# A nanobody interface on a Flavobacteriales Sel1 repeat family protein

The surface that this nanobody covers on its target, a Sel1 repeat family protein from Flavobacteriales, is largely helical, with contributions from a short strand and from loops. It mixes aliphatic and aromatic side chains with polar and charged ones. All structures and binding changes described here come from computational prediction, not laboratory measurement.

Target sequence: MKNLIFLFLIFINFFCSAQQKAIADYVKTESNGGKLDFAKVAEEQAQGAYFIRFGNVLYNKKDFAILLWGTAVKSLGIEKIDEAIRLWEEINKRLLTEAEKKALKTGFETKIEN

Starting nanobody: QLQLVESGGGLVQAGGSLRLSCTASGFALRMGWFRQGPGKEREFVASILIILGTTYYADSVKGRFTISRDNAKNTLYLQMNSLKSEDTAVYYCAAIWGNSGGSPGSPEGYDYWGKGTRVTVSS

Predicted structure:
Amino acid sequence: MKNLIFLFLIFINFFCSAQQKAIADYVKTESNGGKLDFAKVAEEQAQGAYFIRFGNVLYNKKDFAILLWGTAVKSLGIEKIDEAIRLWEEINKRLLTEAEKKALKTGFETKIEN
Amino acid sequence: QLQLVESGGGLVQAGGSLRLSCTASGFALRMGWFRQGPGKEREFVASILIILGTTYYADSVKGRFTISRDNAKNTLYLQMNSLKSEDTAVYYCAAIWGNSGGSPGSPEGYDYWGKGTRVTVSS
Repeated sequence: MKNLIFLFLIFINFFCSAQQKAIADYVKTESNGGKLDFAKVAEEQAQGAYFIRFGNVLYNKKDFAILLWGTAVKSLGIEKIDEAIRLWEEINKRLLTEAEKKALKTGFETKIEN
Repeated sequence: QLQLVESGGGLVQAGGSLRLSCTASGFALRMGWFRQGPGKEREFVASILIILGTTYYADSVKGRFTISRDNAKNTLYLQMNSLKSEDTAVYYCAAIWGNSGGSPGSPEGYDYWGKGTRVTVSS
């Protein structure tokens, strides 16, 4: 009885870990030039302006693209903001500024369920 | 896999109104409506960028149609007023999950499609 439960828990942990790796690999593949590259969407939204309003905050186009990226990776199943930050910095080979972290966190925490 | 289900189509007199609905099973960056009339190619009607609510309309429907969303119901709407016979078509809900690289009016950029709902405008 205990051995069957333990084997079941090990199997669930392996499946969850494999799924999380697959999500991270997809994010790495699609963030530059792919489905998760929101630079053109941010440019479209700005319509030539320097800033995009979202809520009570004005974002430059780059920071708004990072906001959208945060929303998308949350919806894909990235569970923690710290993981999203590390993944972004790994993909882009630099550290986020504090303003960029705030934009990413805002997108990651934006609720789109309805 | 994002599922899209349209409803609200039917028969209506010219000058009348209909409201189409589309329920989505999950996140989409952009949602929109396309239509295909008898003997015509599929054409763009309207779209909305879900996070910001920014809307886009085909010229043929501006001022008559309004696209909107209800976040609580995860539902997209198309309010169609002042209907004309040329609005007769099958109306399709469509969605782009991520960046498509194309314009909001290009059907090639949309990843997910509903089965359609028929609108017939009689004179």

Numbering is sequential along each chain and follows no antibody scheme. Replacements are always in the binder, and each mutant is made from, and compared with, the best design so far, called the incumbent.

## The hydrophobic face and its polar border

Applied to the starting binder, L49F+I96R is predicted to be strongly beneficial for binding. L49 lies against target V41 and Q45; the larger phenylalanine keeps both and also reaches target F64 and L68. R96 only grazes target V41 and E44, where isoleucine has no stable contact. Fuller hydrophobic packing is a likely explanation, although the replacements are not separated. This mutant becomes the incumbent.

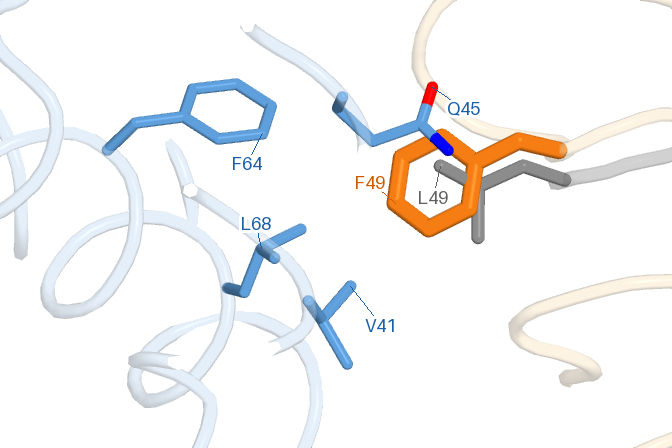
L49F is shown with the old side chain in gray, the new one in orange, and target V41, Q45, F64 and L68 in blue. Only one of the repeated predictions is pictured each time, with dashes for its possible hydrogen bonds; the text goes by what most predictions agree on, which may be fewer bonds.

The L29Y+I51H+W97F+N99E mutant is expected to bind less tightly than the incumbent. H51 gains a hydrogen bond to target T71 but leaves target F64, and Y29 loses target F38. E99 retains only the backbone pairing with target K35, while F97 keeps tryptophan's partners. The new polar bond apparently does not repay the losses.

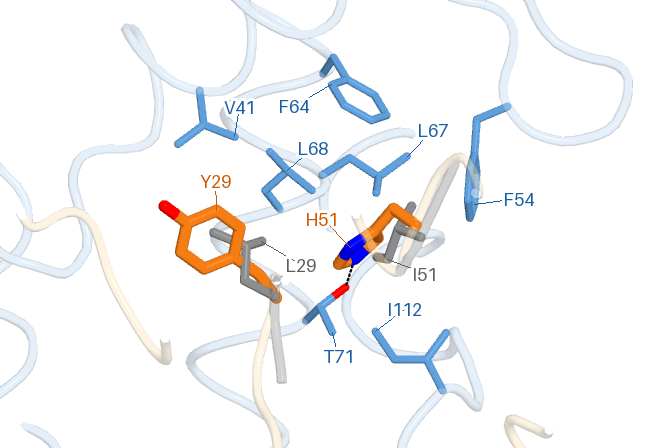
I51H and L29Y appear among target residues including V41, F54, F64 and T71.

Against the incumbent, G26N+F49N+I51V+L52Q is predicted to bind far more weakly. No reliable bound arrangement emerges, so new contacts cannot be assigned. Binder F49, I51 and L52 all meet target F64 in the incumbent, and making them smaller or polar plausibly dismantles that cluster.

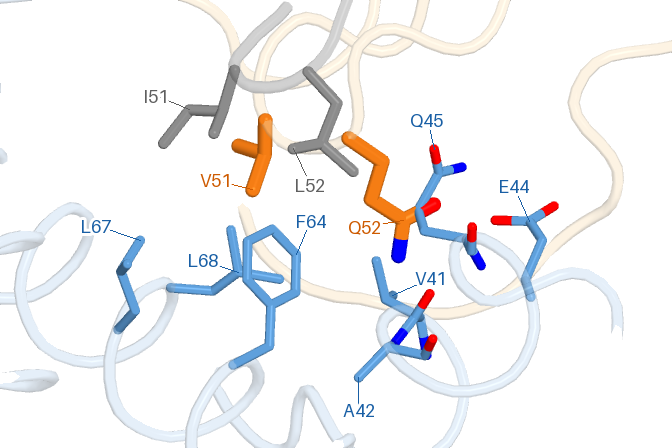
I51V and L52Q are laid onto the earlier pose, near target Q45, F64 and L68.

Introducing R30Y+R96P+G101P+S106D is computed to be highly detrimental to binding. The salt bridge from R30 to target E44 is removed, whereas the other positions have little or no contact to lose. Prolines might distort the binder's long loop, but the pose is too uncertain to establish a cause.

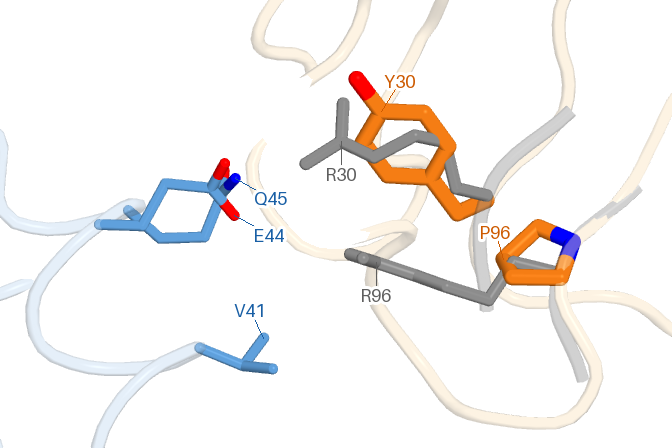
R30Y and R96P are superimposed on the earlier pose, beside target V41, E44 and Q45.

The F49L+S100R mutant has a much lower predicted affinity than the incumbent and no dependable placement. It removes the ring that reaches target F64 and L68, along with the serine that hydrogen-bonds to target K35. Either loss could contribute.

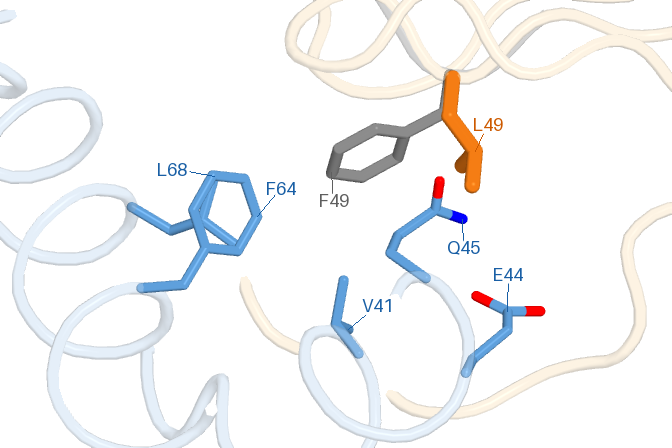
F49L is placed on the earlier pose with target V41, Q45, F64 and L68.

Compared with the incumbent, R30Y+D111E is predicted to bind more tightly. Y30 exchanges arginine's salt bridge with target E44 for hydrogen bonds to target E44 and Q45. E111 preserves the salt bridge to target K35 with a longer side chain, although binder S100 loses its bond to that lysine. The pair may fit these polar groups better, and both replacements are carried forward.

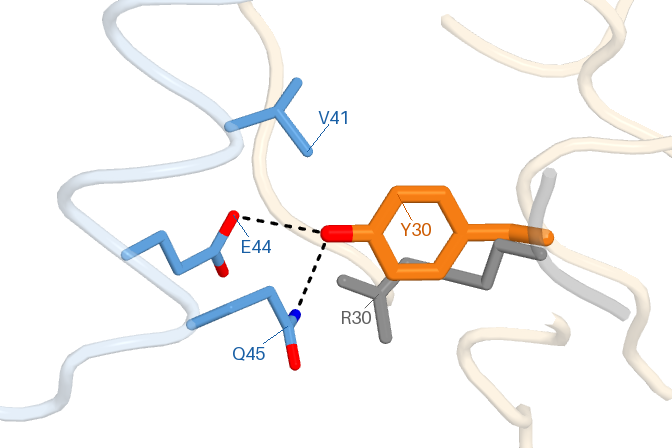
R30Y is drawn with target V41, E44 and Q45.

## The long binder loop and its surroundings

In this background, Y30I+N99Y is predicted to be very harmful to binding. I30 touches target V41 but cannot make tyrosine's hydrogen bonds. N99 bonds to the backbone of target G34, K35 and D37, whereas Y99 has only a backbone pairing with target D37 and rests against target K40. A small amide probably suits this target loop better than a bulky ring.

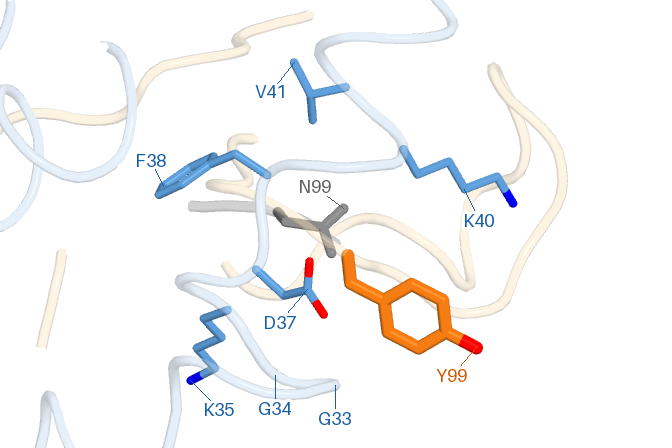
N99Y is shown beside target G34, K35, D37 and K40.

The I50L+W97Y mutant is modelled as binding less tightly than the incumbent. Y97 keeps the hydrogen bond to target S75 and adds one to the backbone of target A72, but lacks tryptophan's contacts with target Y26 and L36. L50 also loses target I112. Reduced packing may outweigh the added bond.

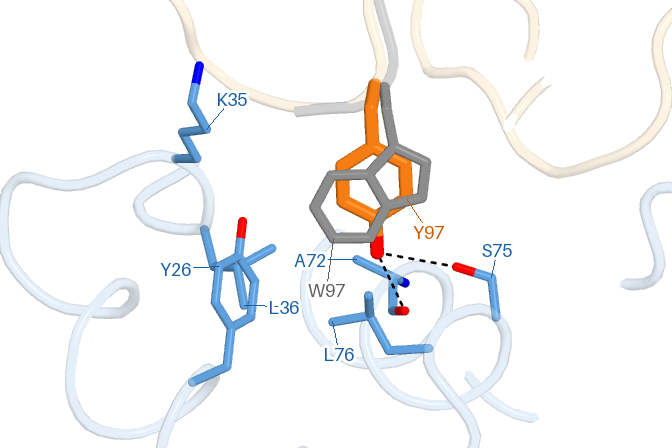
W97Y appears with target Y26, L36, A72, S75 and L76.

Set against the incumbent, Y30L+T54N+W97F+P104N is expected to bind far more weakly. N54 preserves threonine's bond to target Q45, but L30 and N104 disengage, the latter from target E44. F97 retains target L36 and L76 while losing target Y26, A72 and S75, consistent with a smaller ring that has no hydrogen-bond donor.

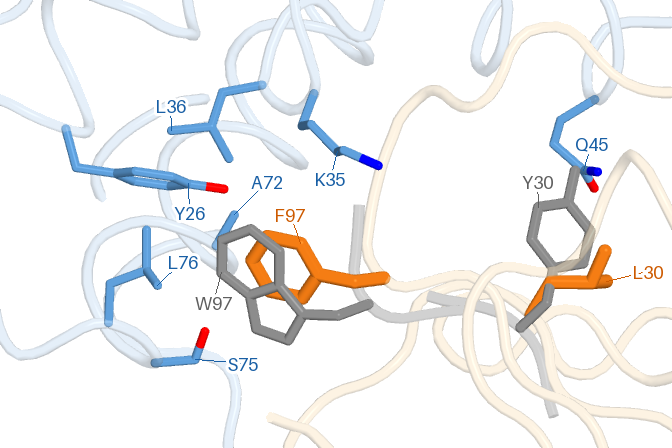
W97F and Y30L are drawn with target L36, Q45, A72, S75 and L76.

Applying S100Y+G101P+G105T+P107I is predicted to benefit binding. None of the new residues contacts the target consistently, and of the old ones only S100 brushes target K35. Packing of binder I50 on target I112 and of binder W97 on target Y26 actually fades. The contacts do not explain the gain, though altered loop conformation might. This mutant becomes the incumbent.

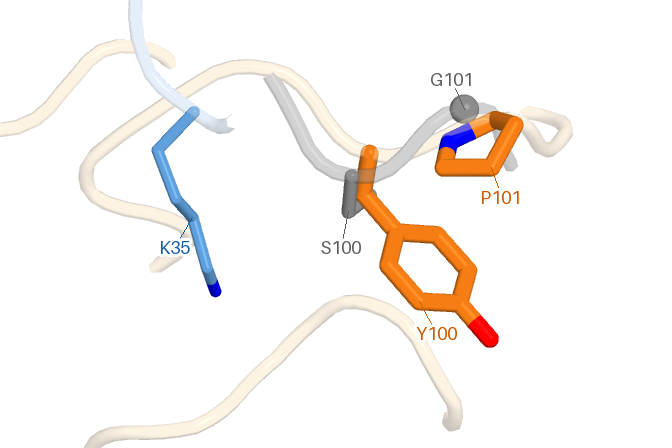
S100Y and G101P are shown with target K35.

The Y30R+I50V+I107P+E111D mutant is computed to bind much less tightly than the incumbent. R30 recovers its salt bridge with target E44 at the expense of the bond to target Q45, while D111 scarcely reaches target K35. Binder W97 also loses its bond to target S75. This agrees with the earlier preference for Y30 with E111, but does not isolate it.

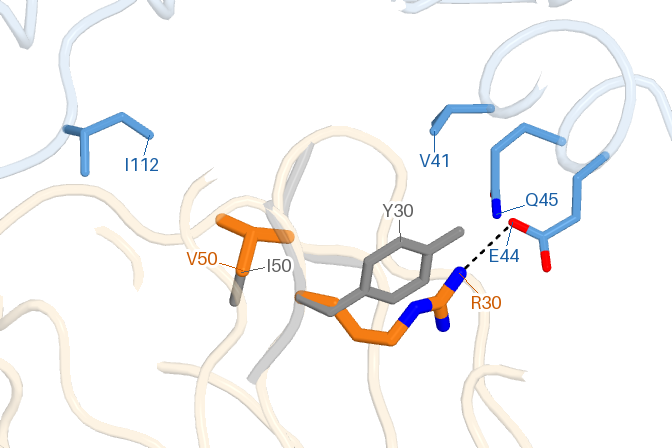
Y30R and I50V appear with target V41, E44, Q45 and I112.

## The central contacts and their flanks

Relative to the incumbent, F49T+I51L is predicted to bind far more weakly. T49 retains only target Q45 and L51 only target F54, so neither reaches target F64 or L68. Binder T54 and Y56 also lose their bonds to target Q45. A new salt bridge from binder R96 to target E44 appears to be poor compensation.

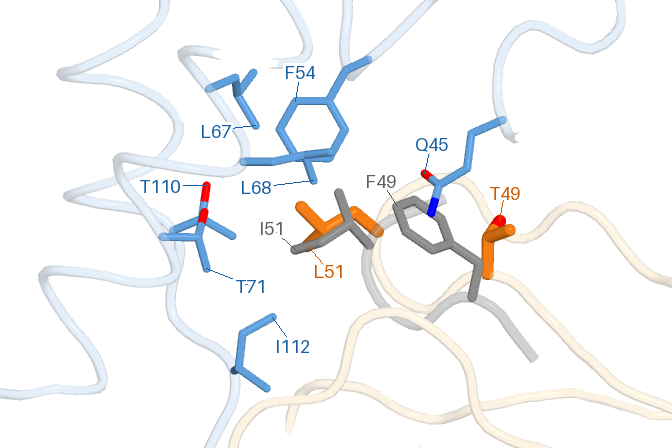
I51L and F49T are drawn among target residues including Q45, F54 and L68.

The combination F27E+I51Y+N99F+P104D is expected to impair binding severely. E27 leaves phenylalanine's site on target T71, A72 and S75 and lies near target E113, where like charges probably repel. F99 cannot reproduce asparagine's bonds to target G34 and D37. Y51 loses target F64, and D104 loses target E44.

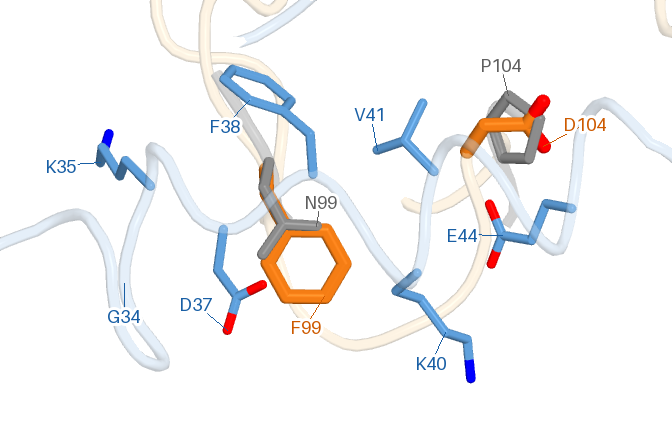
N99F and P104D are shown with target G34, K35, D37, K40 and E44.

The G26R+Y30A+T54V+Y56T mutant has a far lower predicted affinity than the incumbent. Binder Y30, T54 and Y56 each hydrogen-bond to target Q45, and none of their replacements does. R26 adds only glancing contact with target S75 and N114. Glutamine's amide can both donate and accept hydrogen bonds, and the result suggests that its partners matter collectively.

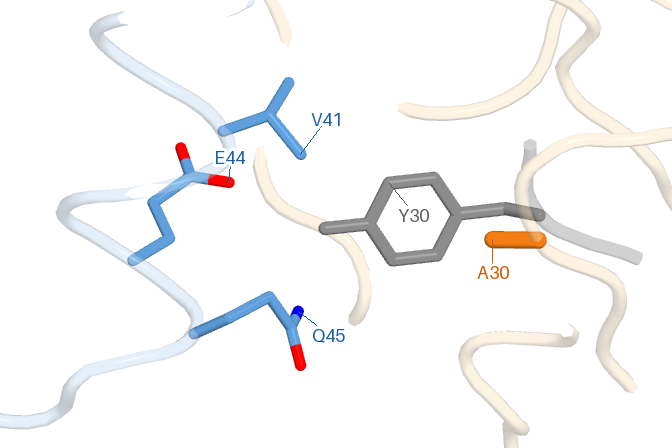
Y30A appears beside target V41, E44 and Q45.

Against the incumbent, Y30P+L52F is modelled as binding much more weakly, with no trustworthy pose. Proline removes the hydroxyl that can bond to target Q45 and constrains the backbone. Phenylalanine may crowd leucine's site among target Q45, I52, F54 and F64, but neither explanation is established.

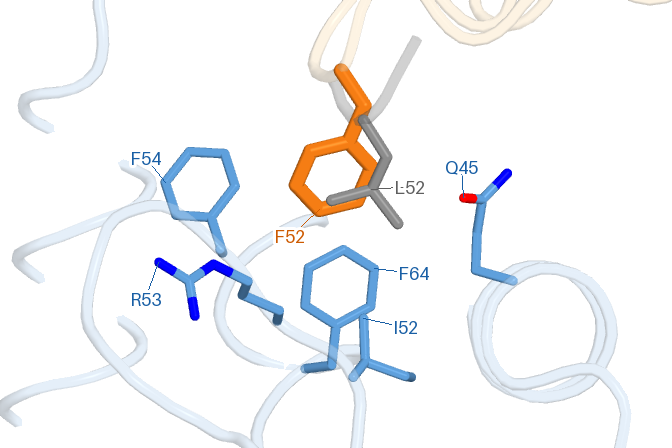
L52F is drawn with target Q45, I52, F54 and F64.

Introducing F27M+L52S is predicted to be strongly detrimental to binding. M27 contacts target I112 in place of target T71, A72 and S75. The small, polar S52 gives up target I52, F54 and F64 and merely skims target Q45. Lost packing at both sites is the likely cost, even though binder R96 again bridges to target E44.

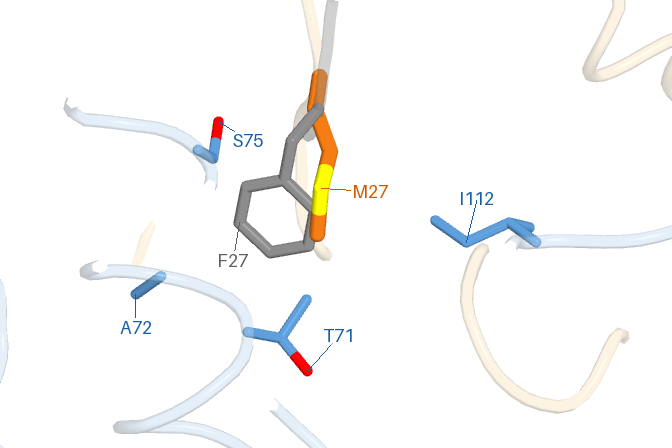
F27M is shown with target T71, A72, S75 and I112.

The F27H+F49L+T54L+Y56Q mutant is expected to bind far less tightly than the incumbent. It alters the ring lying on target T71, A72 and S75, the ring reaching target F64 and L68, and hydrogen-bond partners of target Q45. Its placement is unresolved, so the damage cannot be traced to particular contacts.

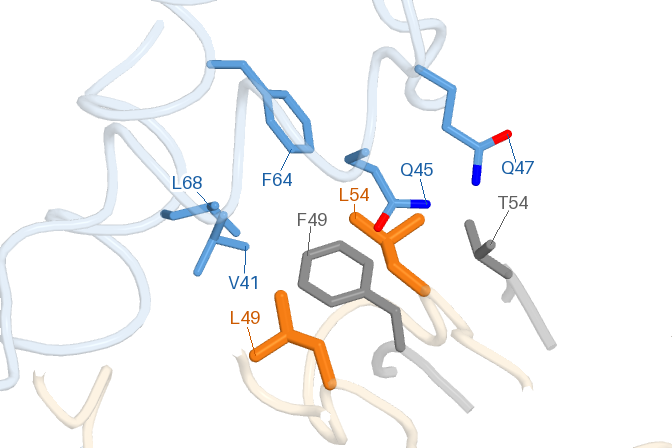
F49L and T54L appear with target V41, Q45, Q47, F64 and L68.

Compared with the incumbent, I51T+T54I+Y56A+W97Y is computed to bind far more weakly, again without a reliable pose. T51 brings a hydroxyl to a position that faces target F54, F64 and L68, while I54 and A56 remove hydroxyls beside target Q45. Polarity is plausibly mismatched at both sites, and Y97 also offers a smaller ring.

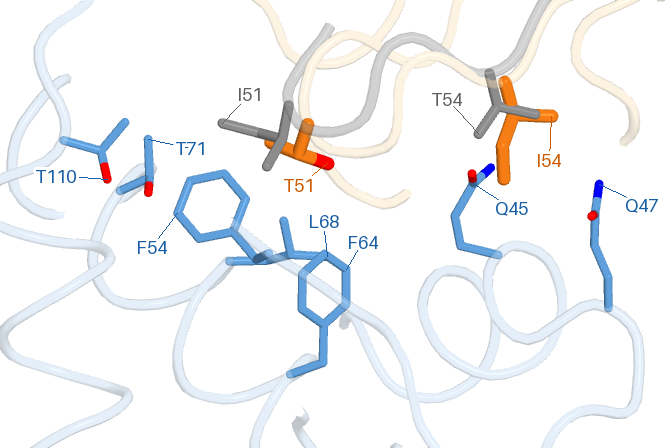
I51T and T54I are laid onto the earlier pose, with target Q45, F54, F64 and L68.

Applied to the incumbent, Y56H+W97I is predicted to be highly unfavorable for binding. H56 loses the bond to target Q45, and I97 keeps none of tryptophan's contacts with target L36, A72, S75 and L76. Binder N99 also loses part of its hold on target G34, D37 and F38, suggesting that W97 may help position it.

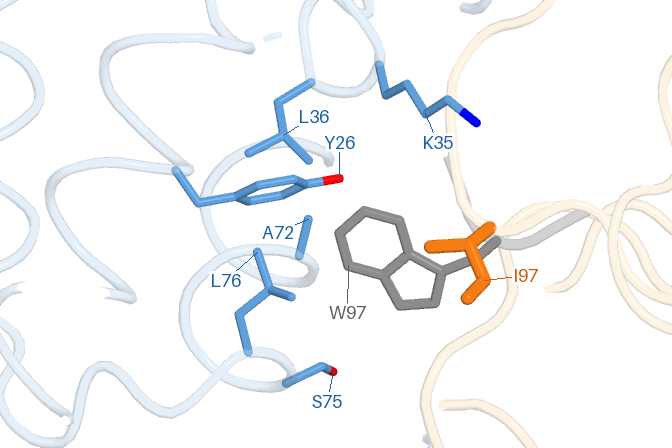
W97I is drawn with target L36, A72, S75 and L76.

## The interface as a whole

The best design overall carries R30Y+L49F+I96R+S100Y+G101P+G105T+P107I+D111E. Its interface is modelled with confidence, and it is predicted to bind far more tightly than the starting nanobody.

Final nanobody: QLQLVESGGGLVQAGGSLRLSCTASGFALYMGWFRQGPGKEREFVASIFIILGTTYYADSVKGRFTISRDNAKNTLYLQMNSLKSEDTAVYYCAARWGNYPGSPTSIEGYEYWGKGTRVTVSS

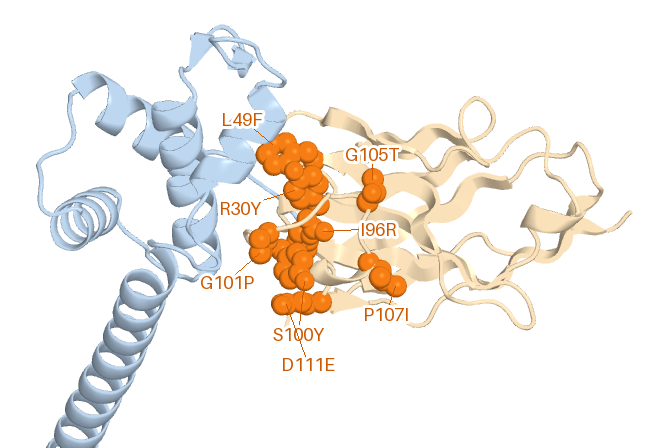
The final complex has the target in pale blue and the binder in pale orange, with side chains that differ from the start as orange spheres.

The predictions favor a hydrophobic center in which aromatic F49 and aliphatic I51 and L52 of the binder together cover target V41, F54, F64 and L68. Beside it, they favor the hydroxyl-bearing binder residues Y30, T54 and Y56 around target Q45. On the flanks, the preferred binder keeps the large rings of F27 and W97 against target A72 and S75, the small amide of N99 against the target backbone from G34 to D37, and the acidic E111 opposite target K35. Binder positions 100, 101, 105 and 107 make little contact and can accept change, though not in every combination.

Because every mutant combines replacements, these preferences remain inferences. The predictions argue against shrinking the hydrophobic center or making it polar, stripping target Q45 of its partners, reducing binder W97, enlarging binder N99, or placing an acid near target E113. They also disfavor giving up established packing for a new hydrogen bond or salt bridge.